The target is a putative DNA-binding response regulator from Paenibacillus agaridevorans, possibly just one domain of it: MMEMKAYIDGHFRESLTLTELAKRLYISPGYFCSLFRQATGVNYLEYIASLRMDFAKRLLTEDPSRRINEVAELCGYQDLKYFRKLFKRHHGMTPMKLKEEAQGGSPA

The starting binder is a nanobody of 126 residues: DVQLVESGGGLVQAGGSLRVSCAASGRTLSINGMGWFRQAPGKEREFVAAISLVGGSTYYADSVKGRFTISRDSAKNTVYLQMNSLKPEDTAVYYCAAKKGFPGFPGSDEDEYDYWGQGTQVTVSS

The two are predicted to dock like this:
């Protein structure tokens, strides 16, 4: 499971299906979900979402002029409303607020 | 099942720098966030900084932004707090904390953290 965690860390921006992840380990999708949660304390979808939200924050911090819809697309999200909801859940603030803080010369 | 050991505290002159570290051991795979808190004499423990161990996002209290940097060594389960431009009001016992569960922002509330170190003293002289 350590190797699968490392694989996800390197490929989280790609479309990662449960079937593909389980197939790499030669186990059933249900067993994969159980093992991943047991090892990491979270389900694999939440884990991937957190990596994507951290990447999104980095993109906005490094270049605050980027549009929020562009950042969402780079993180693998087509639904901007859903992206904003996830971002606020993971970071405690909206993407717009973080962008404003980075543009206002307020270092993170 | 998880143990945290702080090190690197000491005495430093105002304007100086100091780096404290926190080594995590035990069942660390389920640790998704780590942070630093501090407690000055006669004051409540306060949040200083946190880092997500899933994606590496960092978070800071307003009082330390621009002066302190939290980072990690992924090859070692070790988190660092680089403290620059130190002031006498930064004098405190610095505690390392870690949490399981939700991989987002680890939280600025000490009740969000599951494991605590013993603390390391940082003293900033004028």
């Amino acid at each position: 499971m350590m190797e699968m965690k490392a694989y996800i860390d390197g490929h989280f921006r790609e479309s990662l299906t449960l079937t593909e992840l389980a197939k790499r380990l030669y186990i059933s999708p249900g067993y994969f979900c159980s093992l991943f949660r047991q090892a990491t304390g979270v389900n694999y979808l939440e884990y991937i979402a957190s990596l994507r939200m951290d990447f999104a924050k980095r993109l906005l911090t490094e270049d605050p002029s980027r549009r929020i819809n562009e950042v969402a697309e780079l993180c693998g999200y087509q639904d901007l409303k859903y992206f904003r909801k996830l971002f606020k859940r993971h970071h405690g603030m909206t993407p717009m607020k973080l962008k404003e803080e980075a543009q206002g010369g307020s270092p993170a | 099942d998880v143990q945290l050991v702080e090190s690197g505290g000491g005495l430093v002159q105002a304007g100086g720098s100091l780096r404290v570290s926190c080594a995590a051991s035990g069942r660390t795979l389920s640790i998704n966030g780590m942070g630093w808190f501090r407690q000055a004499p006669g004051k409540e423990r306060e949040f200083v900084a946190a880092i997500s161990l899933v994606g590496g996002s960092t978070y800071y209290a307003d009082s330390v932004k621009g002066r302190f940097t939290i980072s990690r060594d992924s090859a070692k389960n070790t988190v660092y707090l680089q403290m620059n431009s130190l002031k006498p009001e930064d004098t405190a016992v610095y505690y390392c904390a870690a949490k399981k569960g939700f991989p987002g922002f680890p939280g600025s509330d000490e009740d969000e953290y599951d494991y605590w170190g013993q603390g390391t003293q940082v003293t900033v002289s004028s």

The site is mostly helical. One stretch of the target supplies Glu46, Tyr47, Ser50, Leu51, Asp54 and Lys57, and another supplies Arg89, His90 and His91. At the outset, the binder's CDR2 lies along the target from Tyr47 to Lys57 and also reaches His91. CDR3 meets Glu46, Ser50 and the stretch from Arg89 to His91, while CDR1 rests against Met2, Lys5 and Ala39. Nanobody residues are numbered sequentially along the chain.

All structures and binding effects here are model predictions, and experiments might show otherwise. Each variant is built from the incumbent, the best design so far, and compared with it.

The first variant combines Ser52Asn and Val54Ile in CDR2, and it is predicted to bind more strongly than the starting design. Ser52 only grazes the target's Ser50 and Asp54, whereas the longer Asn52, whose amide can both donate and accept hydrogen bonds, bonds to both. Ile54 keeps valine's contacts with the target's Tyr47 and Leu51 and, with one more carbon, also reaches Ser50. Either mutation could plausibly help, but this comparison cannot divide the credit. Both carry forward in the new incumbent.

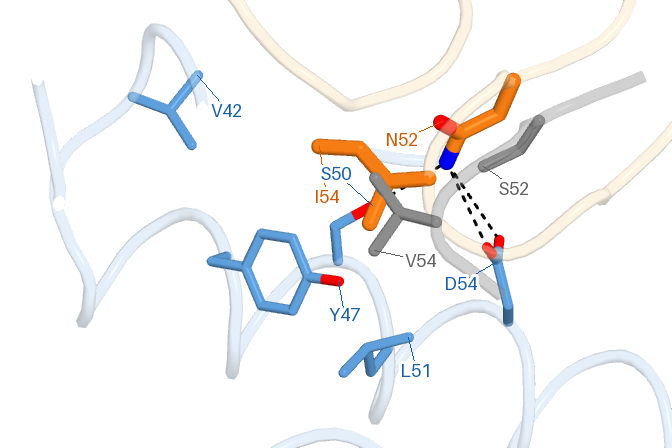
Ser52Asn and Val54Ile near the target's Tyr47, Ser50, Leu51 and Asp54, with old side chains in gray, new ones in orange and target residues in blue. Each close-up shows one of several predicted models, with close polar atoms joined by dashes; the text goes by what most predictions agree on, which may be fewer bonds.

The Ile54Phe variant is expected to lose much of its affinity for the target. Isoleucine sits against the target's Tyr47, Ser50 and Leu51, but with phenylalanine the complex has no reliable modelled arrangement, so there are no new contacts to inspect. One possibility is that a broad, rigid ring cannot fit where a compact aliphatic group does.

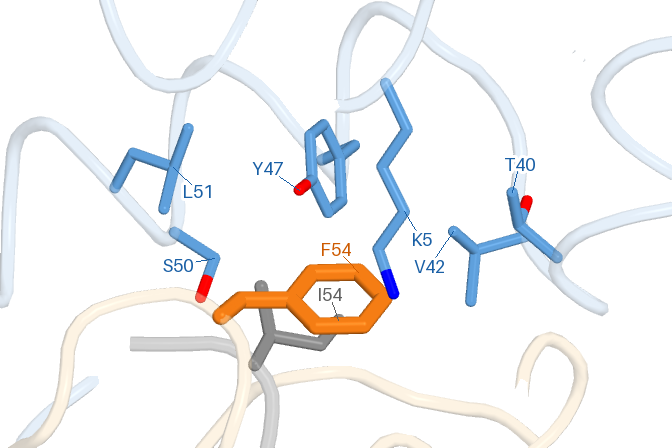
Ile54Phe with the target's Val42, Tyr47, Ser50 and Leu51 among the surrounding residues.

For Ile54Leu, the predicted change in binding is a large decrease. Here too, the fit against the target's Tyr47, Ser50 and Leu51 gives way to an uncertain placement of the binder. Leucine is as large and about as hydrophobic as isoleucine, so shape is the likelier issue. Valine and isoleucine both branch at the beta carbon, next to the backbone, while leucine and phenylalanine branch farther out. The incumbent keeps Ile54.

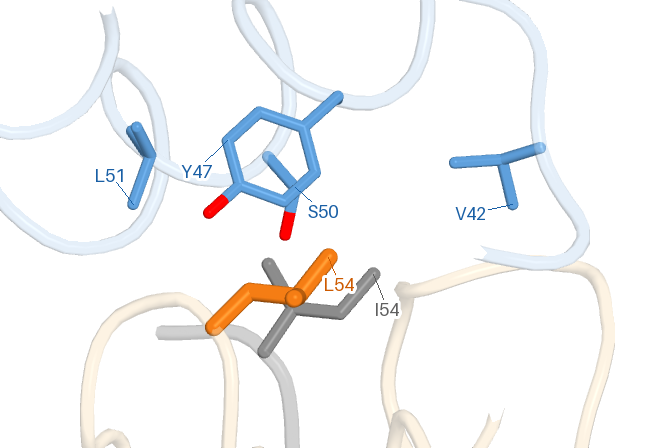
Ile54Leu beside the target's Val42, Tyr47, Ser50 and Leu51.

Relative to the incumbent, Phe102Leu in CDR3 leaves the modelled interaction about as strong as before. The phenylalanine ring lies against the target's Arg89 and His90, while leucine leans on Glu46 instead. The binder's neighboring Pro103 loses its contacts with Val42 and Glu46 and its backbone hydrogen bond to Ser50. In exchange, the binder's Leu29 settles against Ala39, Ser57 gains a backbone hydrogen bond to Asp54, and Phe105 reaches Gly92. These shifts appear to cancel out, and Phe102 stays.

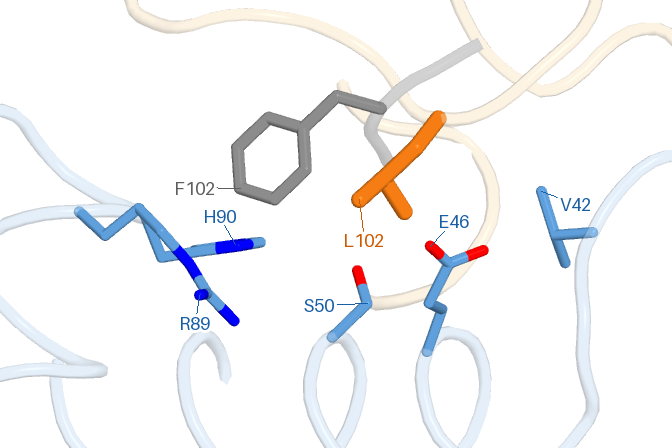
Phe102Leu amid the target's Val42, Glu46, Ser50, Arg89 and His90.

Leu29His, in CDR1, is expected to make the binder far superior to the incumbent. The contacts do little to explain this. In the incumbent, Leu29 only brushes the target's Ala39 and Thr40, and histidine adds an equally faint touch on Gln38. A polar ring may suit this loosely contacted edge better than a hydrophobic leucine, or it may influence the shape of the loop. His29 joins Asn52 and Ile54 in the new incumbent.

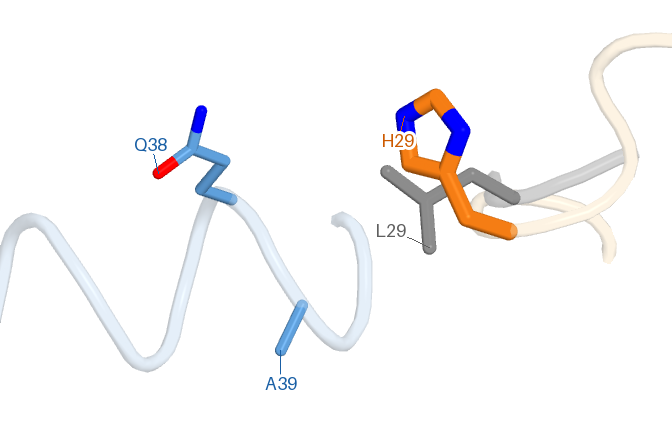
Leu29His next to the target's Gln38 and Ala39.

Introduced into this binder, Ser57Ile is a major setback for predicted binding. The CDR2 serine nestles against the target's Asp54 and forms a hydrogen bond with it, while the isoleucine variant cannot be placed on the target with confidence. Isoleucine has no hydroxyl to offer and would bring hydrophobic bulk up to a carboxylate, which probably accounts for the loss.

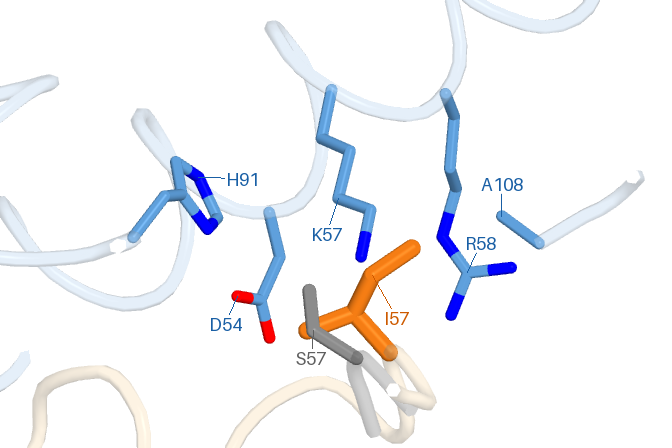
Ser57Ile with the target's Asp54, Lys57, Arg58 and His91 nearby.

The next variant pairs His29Ser with Asn52Ser, and it is computed to be much the weaker binder. Ser29 skims the target's Gln38, Ala39 and Thr40 just as histidine does. At binder position 52, the incumbent's hydrogen bond to Ser50 is replaced by one to Asp54. Farther away, the binder's Tyr59 no longer lies against His91, and Pro103 loses both its contact with Glu46 and its backbone bond to Ser50. The interface seems to loosen across two loops, though this variant alone cannot say which mutation is responsible.

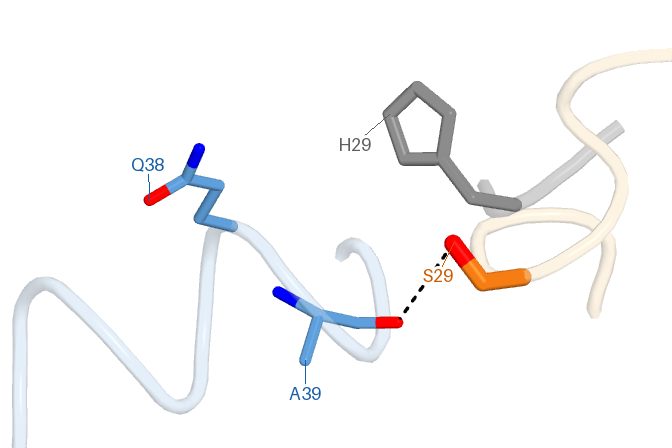
His29Ser, one of this variant's two mutations, beside the target's Gln38 and Ala39.

The variant carrying Tyr59Trp and Pro103His is predicted to lose a great deal of affinity. In the incumbent, Tyr59 of CDR2 rests on the target's His91 and hydrogen-bonds to it. Pro103 of CDR3 fits against Val42, Glu46 and Ser50, with a backbone bond to the last. The variant yields no dependable model of the complex. Tryptophan is larger than tyrosine and lacks its hydroxyl, and histidine gives up the ring with which proline restrains the backbone, so either mutation or both could be at fault.

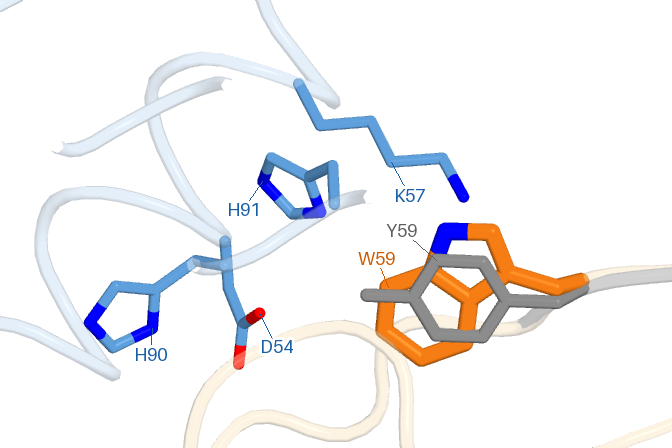
Tyr59Trp, with the variant laid onto the incumbent's pose, near the target's Asp54, Lys57, His90 and His91.

With Phe102Lys, the computed change in binding is a steep drop. Lysine forms a salt bridge with the target's Glu46 but gives up phenylalanine's contacts with Arg89 and His90. The binder's Pro103 loses Val42 and its backbone bond to Ser50, while Ile54 picks up Val42. Leucine at position 102 gives up much the same contacts at no apparent cost, so those losses alone are a poor explanation. More likely, the position prefers a nonpolar side chain, and the salt bridge does not repay the cost of drawing a charge out of water near Arg89.

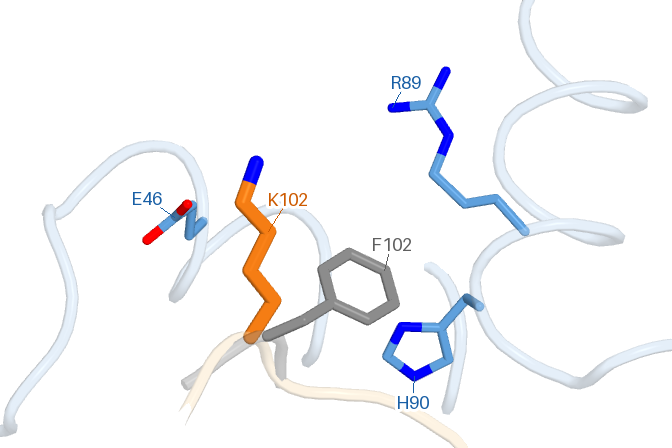
Phe102Lys among the target's Glu46, Arg89 and His90.

Compared with the incumbent, Asn32Val in CDR1 makes the predicted interaction weaker. Both side chains make only glancing contact with the target's Val42, so offering that residue a hydrophobic partner produces no closer packing. The contacts leave the decline unexplained, although asparagine may help support the binder's own loop.

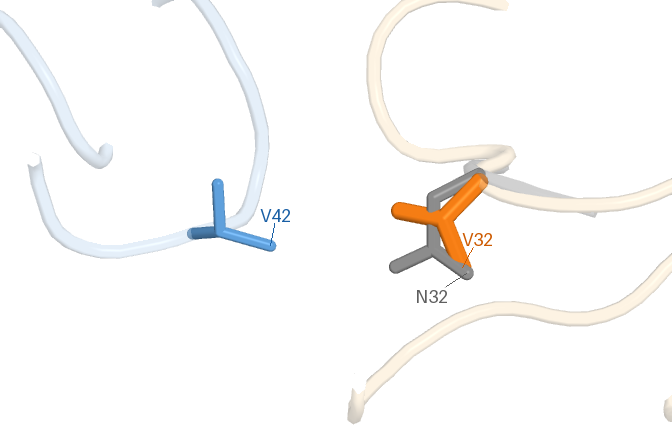
Asn32Val beside the target's Val42.

Gly55Ser, in CDR2, is expected to leave the binder inferior to the incumbent. Glycine forms a backbone hydrogen bond with the target's Asp54, whereas serine presses against Leu51 and Asp54 without that bond. The binder's Tyr59 gains a hydrogen bond to the backbone of His90, but Pro103 loses its bond to Ser50. The loop apparently runs so close to the helix that even a small side chain displaces it.

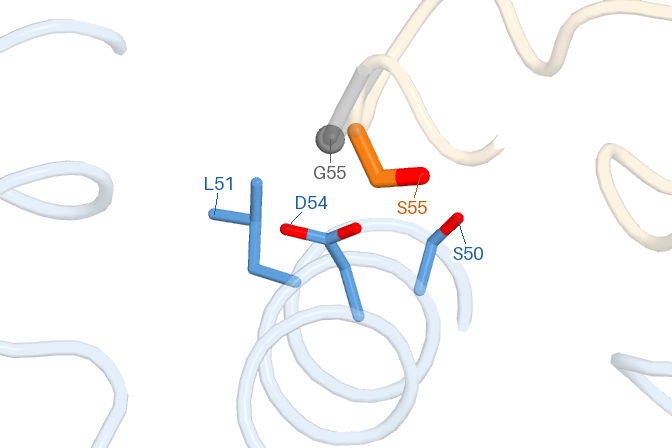
Gly55Ser against the target's Ser50, Leu51 and Asp54.

Introduced together, Gly55Arg and Gly56Gln are a severe setback for modelled binding. In the incumbent, Gly55 bonds to the target's Asp54 through its backbone, and Gly56 lightly touches the same residue. With both replaced, the binder finds no convincing position on the target. Arginine could in principle pair with the aspartate, but two long side chains probably crowd a turn that relies on glycine's small size and flexibility. Their separate shares cannot be told from this variant.

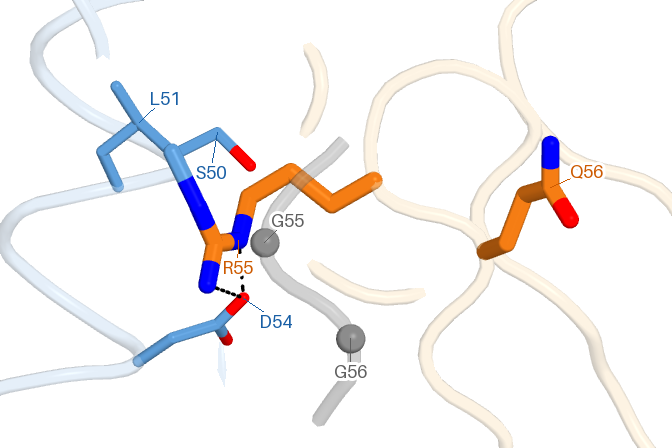
Gly55Arg and Gly56Gln near the target's Ser50, Leu51 and Asp54.

A variant with His29Ser alone is predicted to be a weaker binder than the incumbent. Serine keeps the faint contacts with the target's Gln38, Ala39 and Thr40 and adds one with Gly41, so the contacts again offer no clear reason. Histidine outperforms both leucine and serine, which suggests that polarity alone is not enough and that the ring matters. The loss is also smaller than when Asn52Ser accompanies this mutation, implying that Asn52 makes a contribution of its own.

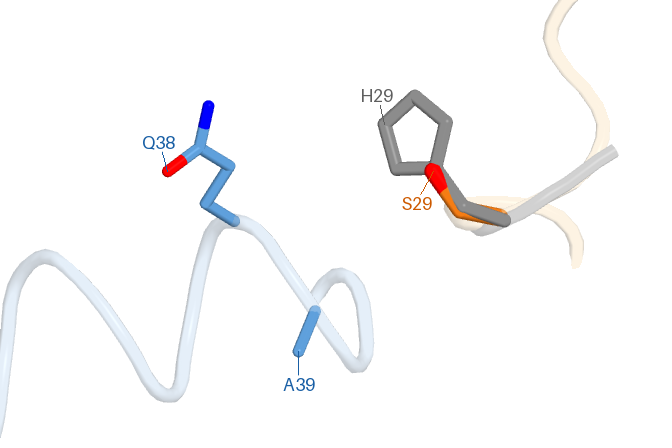
His29Ser by the target's Gln38 and Ala39.

The Glu112Lys variant is expected to gain affinity for the target. Neither glutamate nor lysine at this CDR3 position makes a lasting contact with it, so no direct interaction explains the gain. The charge reversal might alter longer-range electrostatics or the way the loop is held. Lys112 carries forward in the new incumbent, along with His29, Asn52 and Ile54.

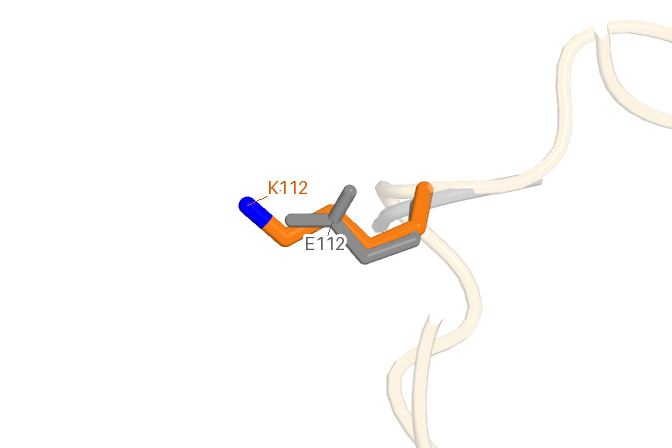
Glu112Lys, with no target residue close enough to be drawn.

For Ser30Val, the predicted change in binding is essentially nil. Serine and valine at this CDR1 position both just graze the target's Thr40 and Gly41. With so little surface engaged, exchanging a hydroxyl for a small hydrophobic group seems to matter little, and the incumbent keeps Ser30.

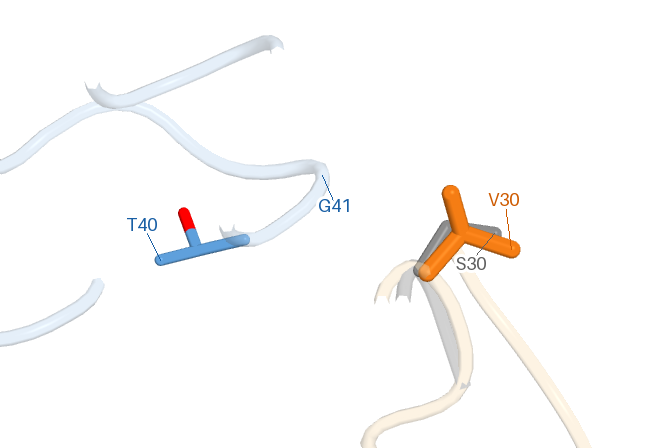
Ser30Val next to the target's Thr40 and Gly41.

Asp111Asn makes the computed interaction neither appreciably stronger nor weaker. This CDR3 position has no persistent contact with the target before or after the mutation. Removing a negative charge here does not reproduce the gain seen next door at position 112, which argues against a simple rule that a more positive binder does better. Asp111 remains.

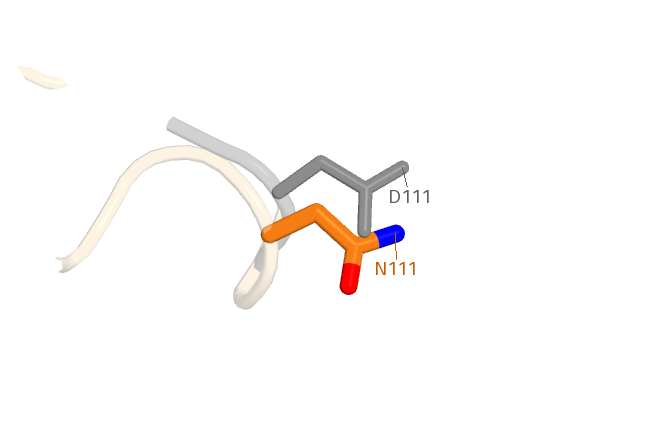
Asp111Asn, with no target residue within drawing range.

Gly56His is predicted to make the binder far inferior to the incumbent. In this incumbent, Gly56 forms a backbone hydrogen bond with the target's Asp54, and histidine retains it, so no lost contact accounts for the result. Glycine can adopt backbone angles that are costly for other residues, and strain in the CDR2 turn is a reasonable guess. That would also fit the poor showing of the variant containing Gly56Gln.

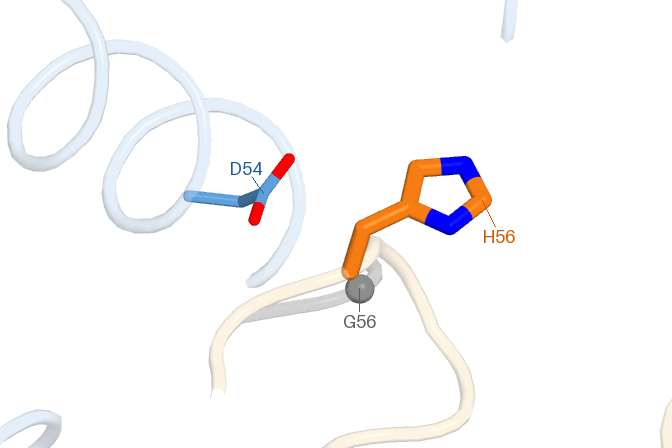
Gly56His beside the target's Asp54.

The best design overall carries Leu29His, Ser52Asn, Val54Ile and Glu112Lys: DVQLVESGGGLVQAGGSLRVSCAASGRTHSINGMGWFRQAPGKEREFVAAINLIGGSTYYADSVKGRFTISRDSAKNTVYLQMNSLKPEDTAVYYCAAKKGFPGFPGSDEDKYDYWGQGTQVTVSS

It is predicted to bind far better than the starting nanobody, although confidence in its modelled interface is only moderate.

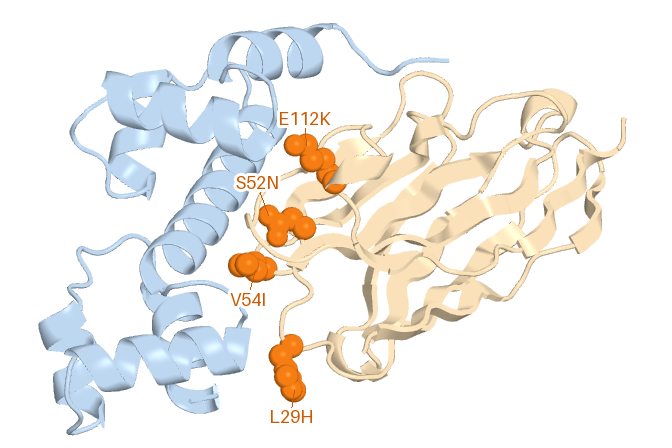
The whole final complex, with the target in pale blue, the binder in pale orange and the side chains that differ from the start as orange spheres.

Against this target, the predictions favor a CDR2 that fits closely around the target's Asp54. On the binder, that means an asparagine at 52 able to reach Ser50 and Asp54, glycines at 55 and 56 that offer their backbones, and a small hydrogen-bonding serine at 57. Position 54 is best served by a beta-branched aliphatic residue, isoleucine in the best design, against the target's Tyr47, Ser50 and Leu51.

Around this core, the binder's Thr58 makes a backbone bond to Lys57, Tyr59 bonds to His91, Pro103 fits against Val42, Glu46 and Ser50, and Phe105 pairs its backbone with that of His90 while resting on His91. These are sensible to keep, though none is tested on its own. Binder position 102 does equally well with phenylalanine or leucine. Outside the core, the predictions prefer His29, Asn32 and Lys112 for reasons the contacts do not reveal, and they are indifferent to the mutations tried at 30 and 111.

The predictions disfavor side chains on the binder's two CDR2 glycines, leucine or phenylalanine at 54, hydrophobic bulk at 57, and lysine at 102, even though it forms a salt bridge.